# Minibinder edits against a Chloroflexota GntR-type protein

A methionine lay among the leucines and valines of this largely helical site, with glutamates and arginines bordering the nonpolar surface. The target was an HTH gntR-type domain-containing protein from Chloroflexota, possibly just one domain of it, and the binder was a 65-residue miniprotein. All structures and effects on binding here were estimates from a structure prediction model, and none was measured.

Target: MQIRENGPITVTEYVVNSIRERILAGYYAAGARLDQQTLIEDLGVSLIPVRESLRQLEVEGLVQIHPHRGAFVAELSITELKEIYLVREVLEETAAQLAVPKFTAQKLDDLAALIERMESATDGNDYAQLFNLNRTYHFTIYEASDNSLLIQMISRLWDRSRRYRQLYTHLPKRAAQAFVEHKDIYAACKAGDIFAAGAAVRNNVRQTTIGILENFCGEIK

Starting binder: MRRRSRRYREEEFDELFEEAKPVLRNYFKEYRELSGEGPDDEDYEEYMEEPREYLKEFLEEILEQ

Predicted structure:
């Protein structure tokens, strides 16, 4: 077997994973300062991996680095989350409905292949690959809508929601639930069922919203 | 008044909104069925102007980022 779930990880990977877990668990509160010396002591590592990890977490949207002030756990806005995800539900359902009548056999094959890749990433606990494949899967669908403004708007909403989507990807049991939801979307697309496909996409977005709100309601200021 | 950066034509937005309008109607129907509140079927057209303007303003903000 070529898959190694518990193989060696780098010090930077260890630090990134450790800080992310603490943010997700609420041990590091939103807006809290992430002091590098404290992280060195808490994690038993040197300065360079800590700095590298904070930059990686900033790319993921979980950390904000302010020049001359240091690194902070990103602030999360329940208001922004609700607004972004409401508009996502409407637009992504619309895009799916427009896309289904225009699917080629090749597009359906591409979607099936992406589902297999997401399953492999889930089985291997490859959260970075799963995060990227999730976007590719959805946008493979939305590209078929042939509405360039619609696709552009959805893309910008996904960019604006990056930190929420990163948090969501690491929630317990969510990867298994999302896999079922993605298979439901595919089944509706394969059947040519316009309204079922739209509803399946809306449900996937809505369940993501519910999962995020349930884990951050009352903890986001 | 701040000048808005336009990355789309007005007709493109109009087309997008018309495509989204049936989805918005179903969203309002679902809300009313679950809550007992919200616009009835005959009031949706009156209600569409507000979400149309909201979506347009939200689009402008999103595209400026």
């Amino acid at each position: 077997m070529q898959i190694r779930e518990n193989g060696p990880i780098t010090v930077t990977e260890y630090v990134v994973n450790s800080i992310r877990e603490r943010i997700l668990a609420g041990y590091y509160a939103a807006g809290a300062r992430l002091d590098q010396q404290t992280l060195i002591e808490d994690l038993g590592v040197s300065l360079i991996p800590v700095r590298e990890s904070l930059r990686q977490l900033e790319v993921e949207g979980l950390v904000q680095i302010h020049p001359h002030r240091g690194a902070f756990v990103a602030e999360l806005s329940i208001t922004e989350l609700k607004e972004i995800y409401l508009v996502r539900e409407v637009l992504e359902e619309t895009a799916a409905q427009l896309a289904v009548p225009k699917f080629t056999a090749q597009k359906l094959d591409d979607l099936a292949a992406l589902i297999e890749r997401m399953e492999s990433a889930t089985d291997g606990n490859d959260y970075a690959q799963l995060f990227n494949l999730n976007r590719t899967y959805h946008f493979t669908i939305y590209e078929a809508s042939d509405n360039s403004l619609l696709i552009q708007m959805i893309s910008r909403l996904w960019d604006r929601s990056r930190r929420y989507r990163q948090l969501y990807t690491h929630l317990p049991k969510r990867a298994a639930q999302a896999f079922v939801e993605h298979k439901d979307i595919y089944a509706a697309c394969k059947a040519g069922d316009i309204f079922a496909a739209g509803a399946a996409v809306r449900n996937n977005v809505r369940q993501t919203t519910i999962g995020i709100l349930e884990n951050f309601c009352g903890e986001i200021k | 008044m701040r000048r808005r950066s336009r990355r789309y034509r007005e007709e493109e937005f109009d087309e997008l909104f018309e495509e989204a309008k049936p989805v918005l109607r179903n969203y309002f129907k679902e809300y009313r069925e679950l809550s007992g509140e919200g616009p009835d079927d005959e009031d949706y057209e009156e209600y569409m102007e507000e979400p149309r303007e909201y979506l347009k303003e939200f689009l402008e903000e999103i595209l400026e980022q």

That methionine was the target's M153. The binder's first helix initially rested L16 on target L149 and L150, and V23 and L24 on V90. Its second helix placed F58 against V87 and L157, L59 against M153, and I62 against R156. Each design was built on the best one so far, called the parent sequence, and compared with it.

## 1. R7N and P51M

With R7N and P51M, the predicted hold on the target was firmer. In the binder's first helix, R7 had sat close to target R156, pairing like charges. Neutral N7 made no steady contact and may have relieved that repulsion. Position 51 had no lasting contact either way, although replacing proline could have steadied the second helix, whose L55 now packed on target V87. Neither edit was isolated, and both were carried forward.

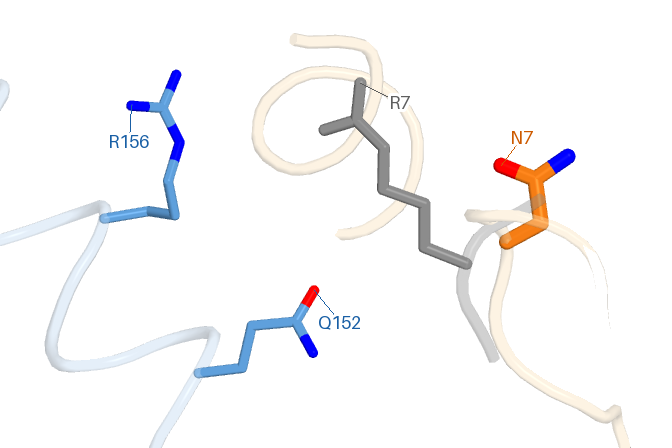
R7N near target Q152 and R156, with the old side chain gray, the new one orange and target residues blue. Dashes in these pictures mark polar contacts in a single prediction; the text counts only contacts that most of the models share.

## 2. A20R and V23I

The predicted effect of A20R and V23I on binding was strongly unfavorable. Binder A20 had only grazed target V90 and T94, while V23 packed against both and E93. The variant could not be placed confidently. Both edits added bulk to the first helix, which may have crowded a close fit, and the pair was discarded.

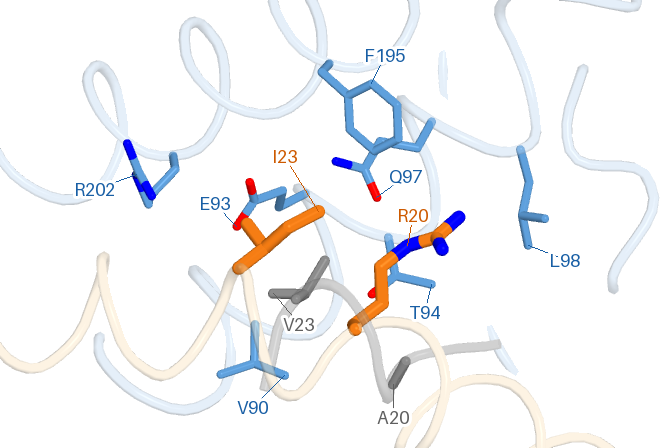
A20R and V23I with target V90, E93 and T94.

## 3. Y27H and E57R

Y27H and E57R made for a stronger binder in the model. Binder Y27 had lain against target L86, E89, V90 and R202, hydrogen bonding to E89. The smaller H27 kept the packing on V90 and R202 and hydrogen bonded to E93 and R202, while binder E30 gained a salt bridge to R202.

Histidine can both donate and accept hydrogen bonds, which plausibly suited this mixed-charge edge. Position 57 had no steady contact before or after, but an indirect contribution remained possible. Both edits joined the parent sequence.

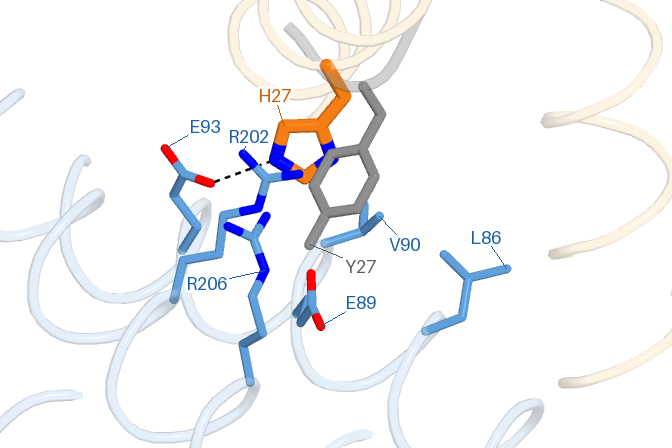
Y27H among target E89, V90, E93 and R202.

## 4. R32I and Y54K

Predicted engagement with R32I and Y54K was comparable to that of the parent sequence. Binder position 54 traded tyrosine's packing on target V87 for lysine's salt bridge to E83 and packing on L86, which binder M51 also reached. These gains may simply have offset the lost aromatic contact. Position 32 stayed clear of the target, and the pair was not kept.

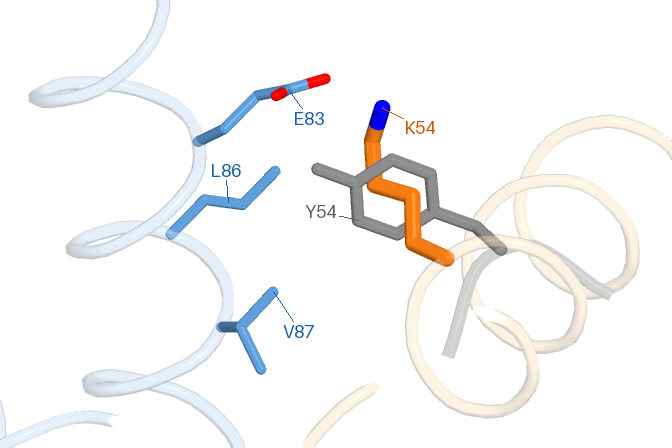
Y54K beside target E83, L86 and V87.

## 5. E10I and K29E

The E10I and K29E variant was predicted to bind worse than the parent sequence. Neither first-helix position touched the target steadily, before or after, so the contacts did not explain the decline. Both edits were dropped.

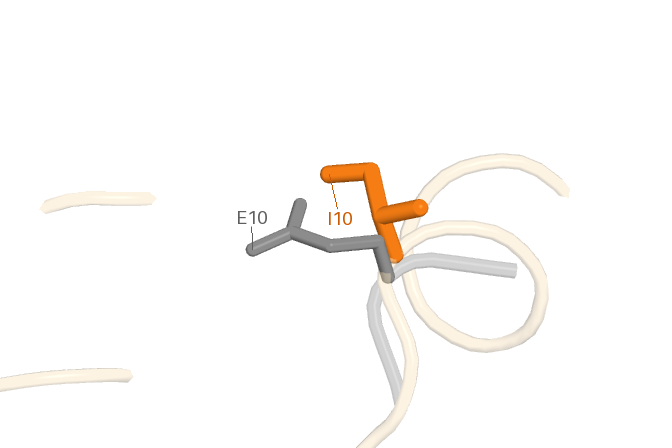
E10I, with no target residue close enough to be drawn.

## 6. L16Q and E19N

With L16Q and E19N, the modelled grip was far looser. Binder L16 had packed on target L149 and L150, whereas Q16 hydrogen bonded to N147 in a loop. E19 had rested on target L98, but the shorter N19 only brushed T94, L98 and N147. Binder H27 also lost its hydrogen bond to R202. The new polar contact was apparently poor compensation for the lost packing, and the parent sequence stood.

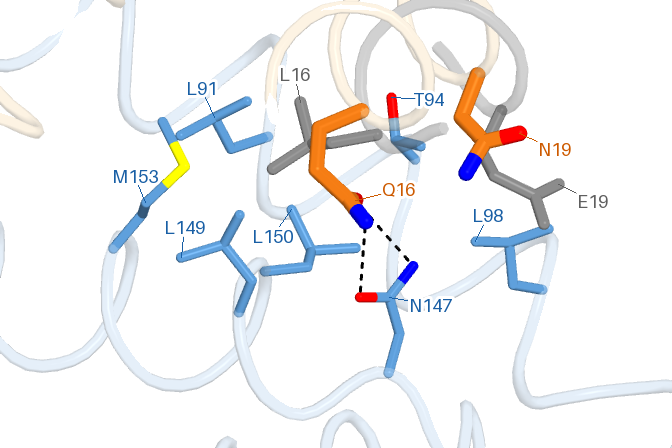
L16Q and E19N near target L98, N147, L149 and L150.

## 7. L59I and Q65Y

For L59I and Q65Y, the predicted effect was neutral. Binder I59 kept leucine's contact with target M153 but lost L149. At the binder's tip, Q65 had skimmed R156 and R160, whereas Y65 packed on L149, Q152 and R156 and hydrogen bonded to Q152. Binder I62 stopped packing on R156, while new backbone hydrogen bonds reached R156 and R160. This reshuffling brought no clear benefit and was not adopted.

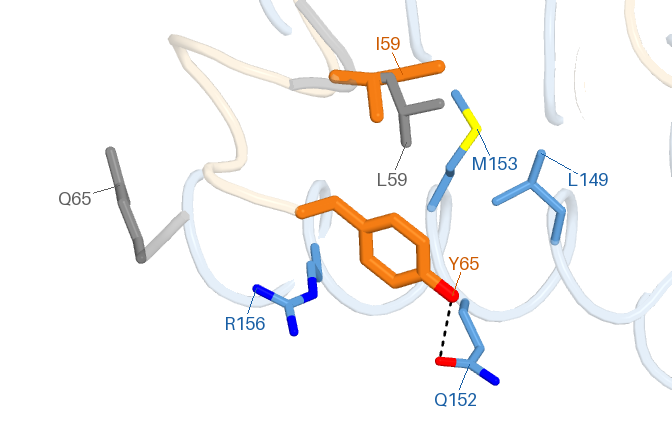
L59I and Q65Y with target L149, Q152, M153 and R156, the old binder laid onto the new pose.

## 8. F58M and L63I

F58M and L63I left the binder about equally good in the prediction. Binder M58 retained phenylalanine's packing on target V87 but not L157. I63 added M153 to leucine's contact with Q152, and binder Y54 reached E83. Both edits preserved nonpolar character, which may explain the tolerance. The parent sequence was retained.

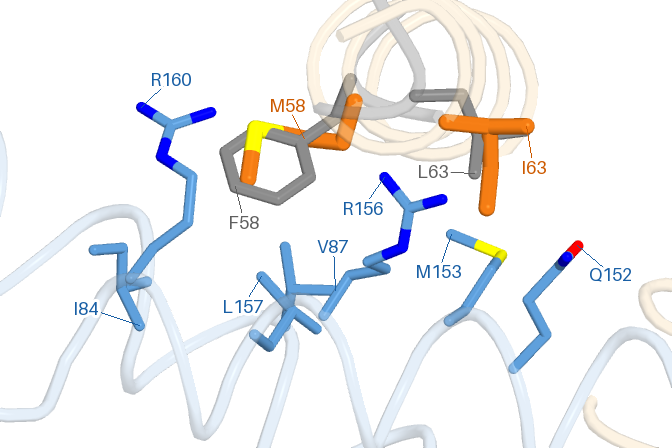
F58M and L63I near target V87, Q152, M153 and L157.

## 9. Y8A, A20H, H27D and L63K

Together, Y8A, A20H, H27D and L63K sharply reduced predicted engagement, leaving no dependable pose. The edits removed the binder ring that had packed on target L149, enlarged position 20 beside V90 and T94, and put a charge where L63 had met Q152. D27 also replaced histidine with an acid near target E89 and E93, inviting repulsion. Any of these could have contributed, and none was kept.

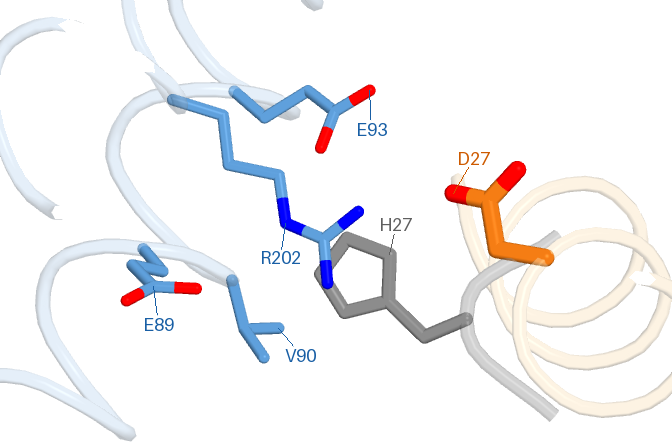
H27D with target E89, V90, E93 and R202, the variant laid onto the earlier design's pose.

## 10. L16K and E30Y

The L16K and E30Y variant was a far worse binder by prediction, with no reliable placement. Lysine brought a charge to where binder L16 had covered target L149 and L150, and tyrosine could not reproduce binder E30's salt bridge to R202. Losing either interaction could have been costly, and both edits were rejected.

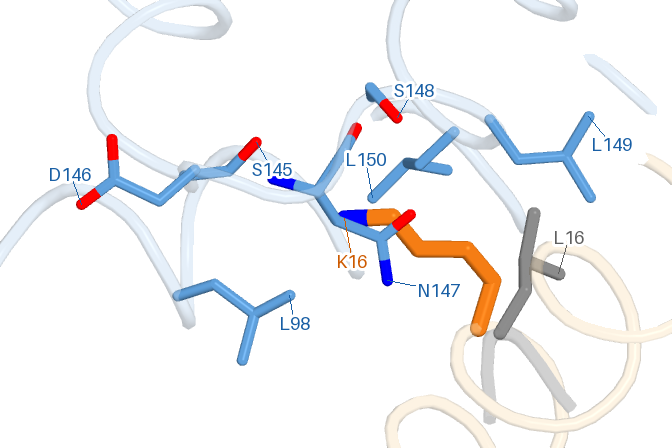
L16K near target N147, L149 and L150, the variant laid onto the earlier design's pose.

## 11. H27K and L59N

H27K and L59N loosened the predicted hold. Binder K27 still packed on target V90 and formed a salt bridge with E89, but it gave up histidine's hydrogen bonds and came near the like-charged R206. Binder E30 lost its bridge to R202 as well. N59 kept leucine's contacts with target L149 and M153, though a polar amide probably suited them less. The pair was set aside.

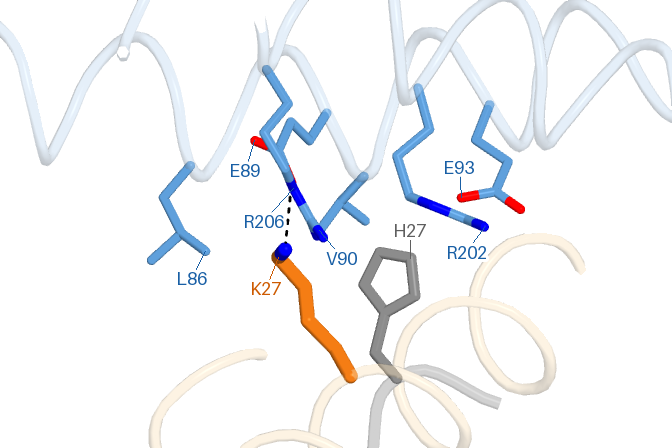
H27K among target E89, V90, E93, R202 and R206.

## 12. L16F and L24Q

The computed verdict on L16F and L24Q was strongly unfavorable, and the binder's position became uncertain. Phenylalanine remained nonpolar but may have been too bulky for binder L16's place against target L149 and L150. Equally, glutamine may have spoiled binder L24's hydrophobic contact with V90. Neither was carried forward.

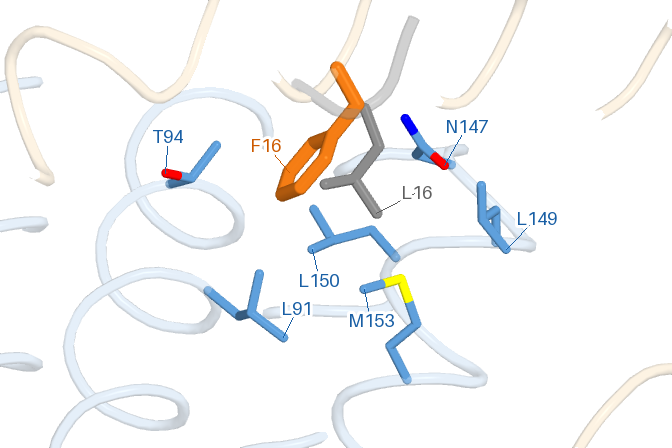
L16F beside target L149, L150 and M153.

## 13. E12S and L63S

E12S and L63S produced a weaker predicted binder. Binder E12 had packed on target L149, which S12 scarcely reached. L63 had packed on target Q152, whereas S63 only grazed M153. Binder L59 also lost L149. Serine was probably too short to maintain this coverage, and the parent sequence stayed.

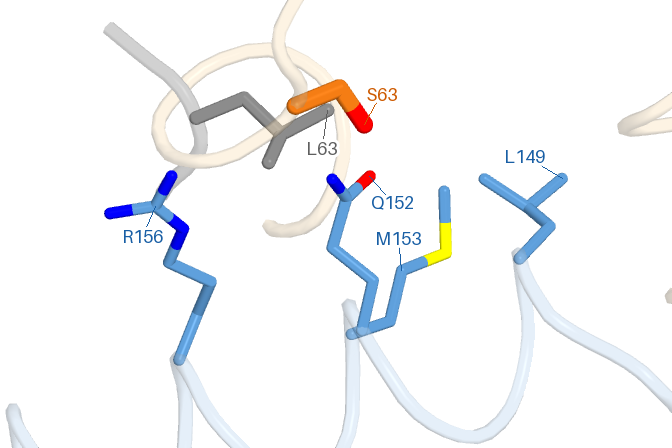
L63S near target Q152 and M153.

## 14. L16F, L55R, L59Y and I62M

With L16F, L55R, L59Y and I62M, predicted engagement fell far below that of the parent sequence, and no convincing pose emerged. Aromatic rings replaced the binder leucines covering target L149, L150 and M153, and arginine replaced the leucine on V87. Methionine took over from I62, which had packed on target R156 and hydrogen bonded to it through the backbone. Crowding and a misplaced charge were both plausible causes, and all the edits were dropped.

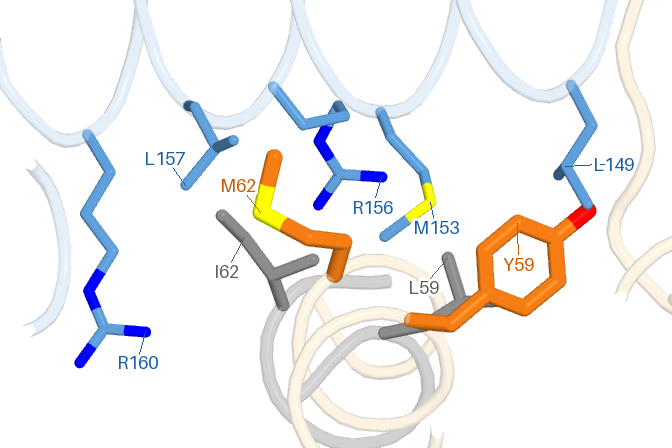
L59Y and I62M near target L149, M153 and R156, the variant laid onto the earlier design's pose.

## 15. E33R, Y54K, F58V and E61D

The variant with E33R, Y54K, F58V and E61D was predicted to bind better than the parent sequence. Binder K54 packed on target L86 as well as tyrosine's old partner, V87. The smaller V58 left V87, kept L157 and gained M153. Unlike E61, D61 packed on target R156 and formed a salt bridge with it. Position 33 remained out of steady contact.

Elsewhere, binder R57 formed a salt bridge with target E83, M51 reached L86 and I62 reached Q152. Smaller side chains may have let the second helix settle between complementary charges. No edit could be credited alone, and Y54K had brought no gain alongside R32I in design 4. The whole set was carried forward.

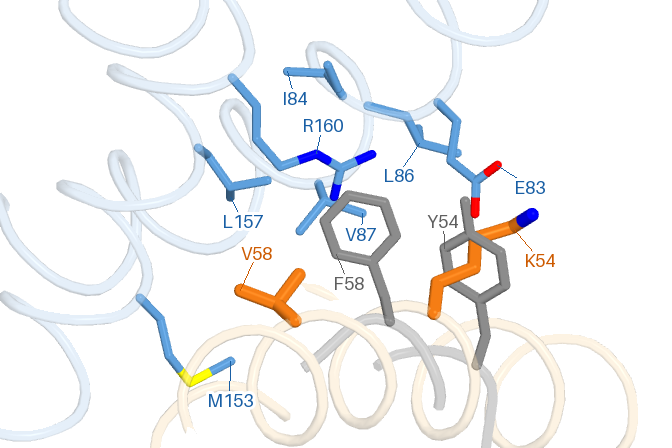
Y54K and F58V with target L86, V87, M153 and L157.

## 16. R9Y, E12R, A20N and L55Y

R9Y, E12R, A20N and L55Y left the predicted hold far looser, with no trustworthy pose. The edits replaced binder R9, which had hydrogen bonded to target Q152, and reversed the charge of E12 beside L149. They also enlarged A20 near V90 and T94, and L55 against V87 and L91. Crowding was a plausible but unisolated cause, and the parent sequence stood.

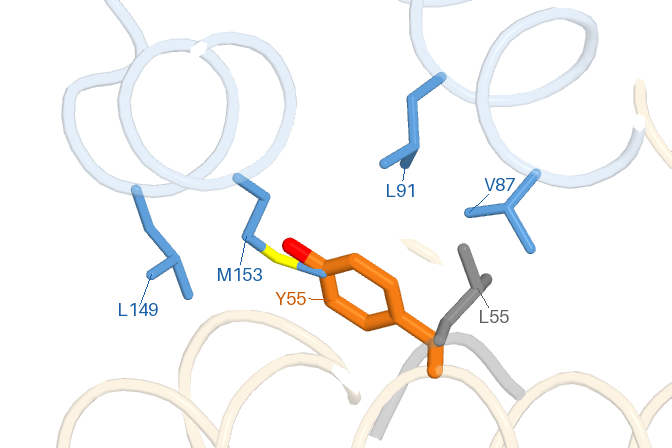
L55Y near target V87 and L91, the variant laid onto the earlier design's pose.

## 17. L16K and E30M

The prediction for L16K and E30M was strongly unfavorable, again without a settled placement. In the parent sequence, binder L16 packed on target L149, L150 and M153, and E30 formed salt bridges with R202 and R206. As in design 10, the edits put a charge at a nonpolar contact and removed an acid facing arginine, so the effects could not be separated. Neither was kept.

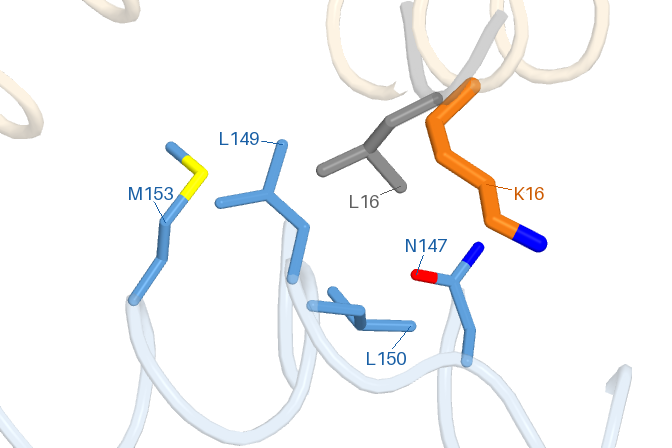
L16K near target L149, L150 and M153, the variant laid onto the earlier design's pose.

## What the predictions favored

Design 15 was the best overall, with a confidently modelled interface and far better predicted binding than the start. It carried R7N, Y27H, E33R, P51M, Y54K, E57R, F58V and E61D.

Final binder: MRRRSRNYREEEFDELFEEAKPVLRNHFKEYRRLSGEGPDDEDYEEYMEEMREKLKRVLEDILEQ

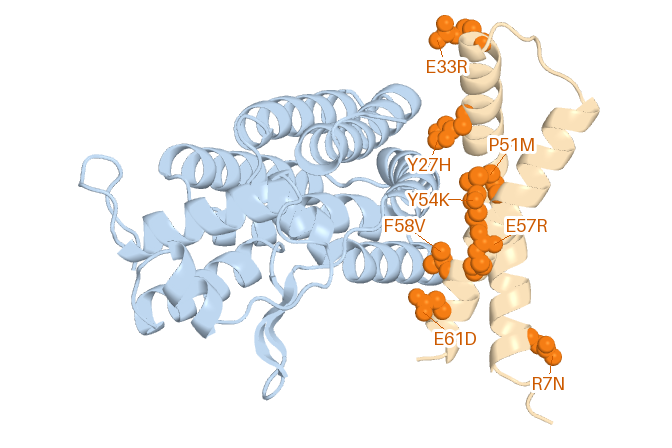
The final complex, with the target pale blue, the binder pale orange and side chains that differ from the start as orange spheres.

Because edits always came in groups, each positional preference remained an inference. The predictions favored a nonpolar center, with binder L16 on target L149, L150 and M153, V23 and L24 on V90, and L55 on V87 and L91. Position 58 accepted phenylalanine, methionine or valine, with valine reaching M153 and L157 in the best design. I62 covered target Q152, M153 and R156, while M51 and K54 covered L86.

Around that center, the predictions favored matched polar partners: binder H27 with target E93 and R202, E30 with R202 and R206, R57 with E83, and D61 with R156.

Every design that replaced binder L16, enlarged A20, or put arginine or tyrosine at 55 had far worse predicted binding. Designs with a charge at 27, no acid at 30, or polar residues at 59 or 63 also fared worse, whereas isoleucine was tolerated at those last two positions. The modelled target favored compact nonpolar packing, with complementary charges kept to the rim.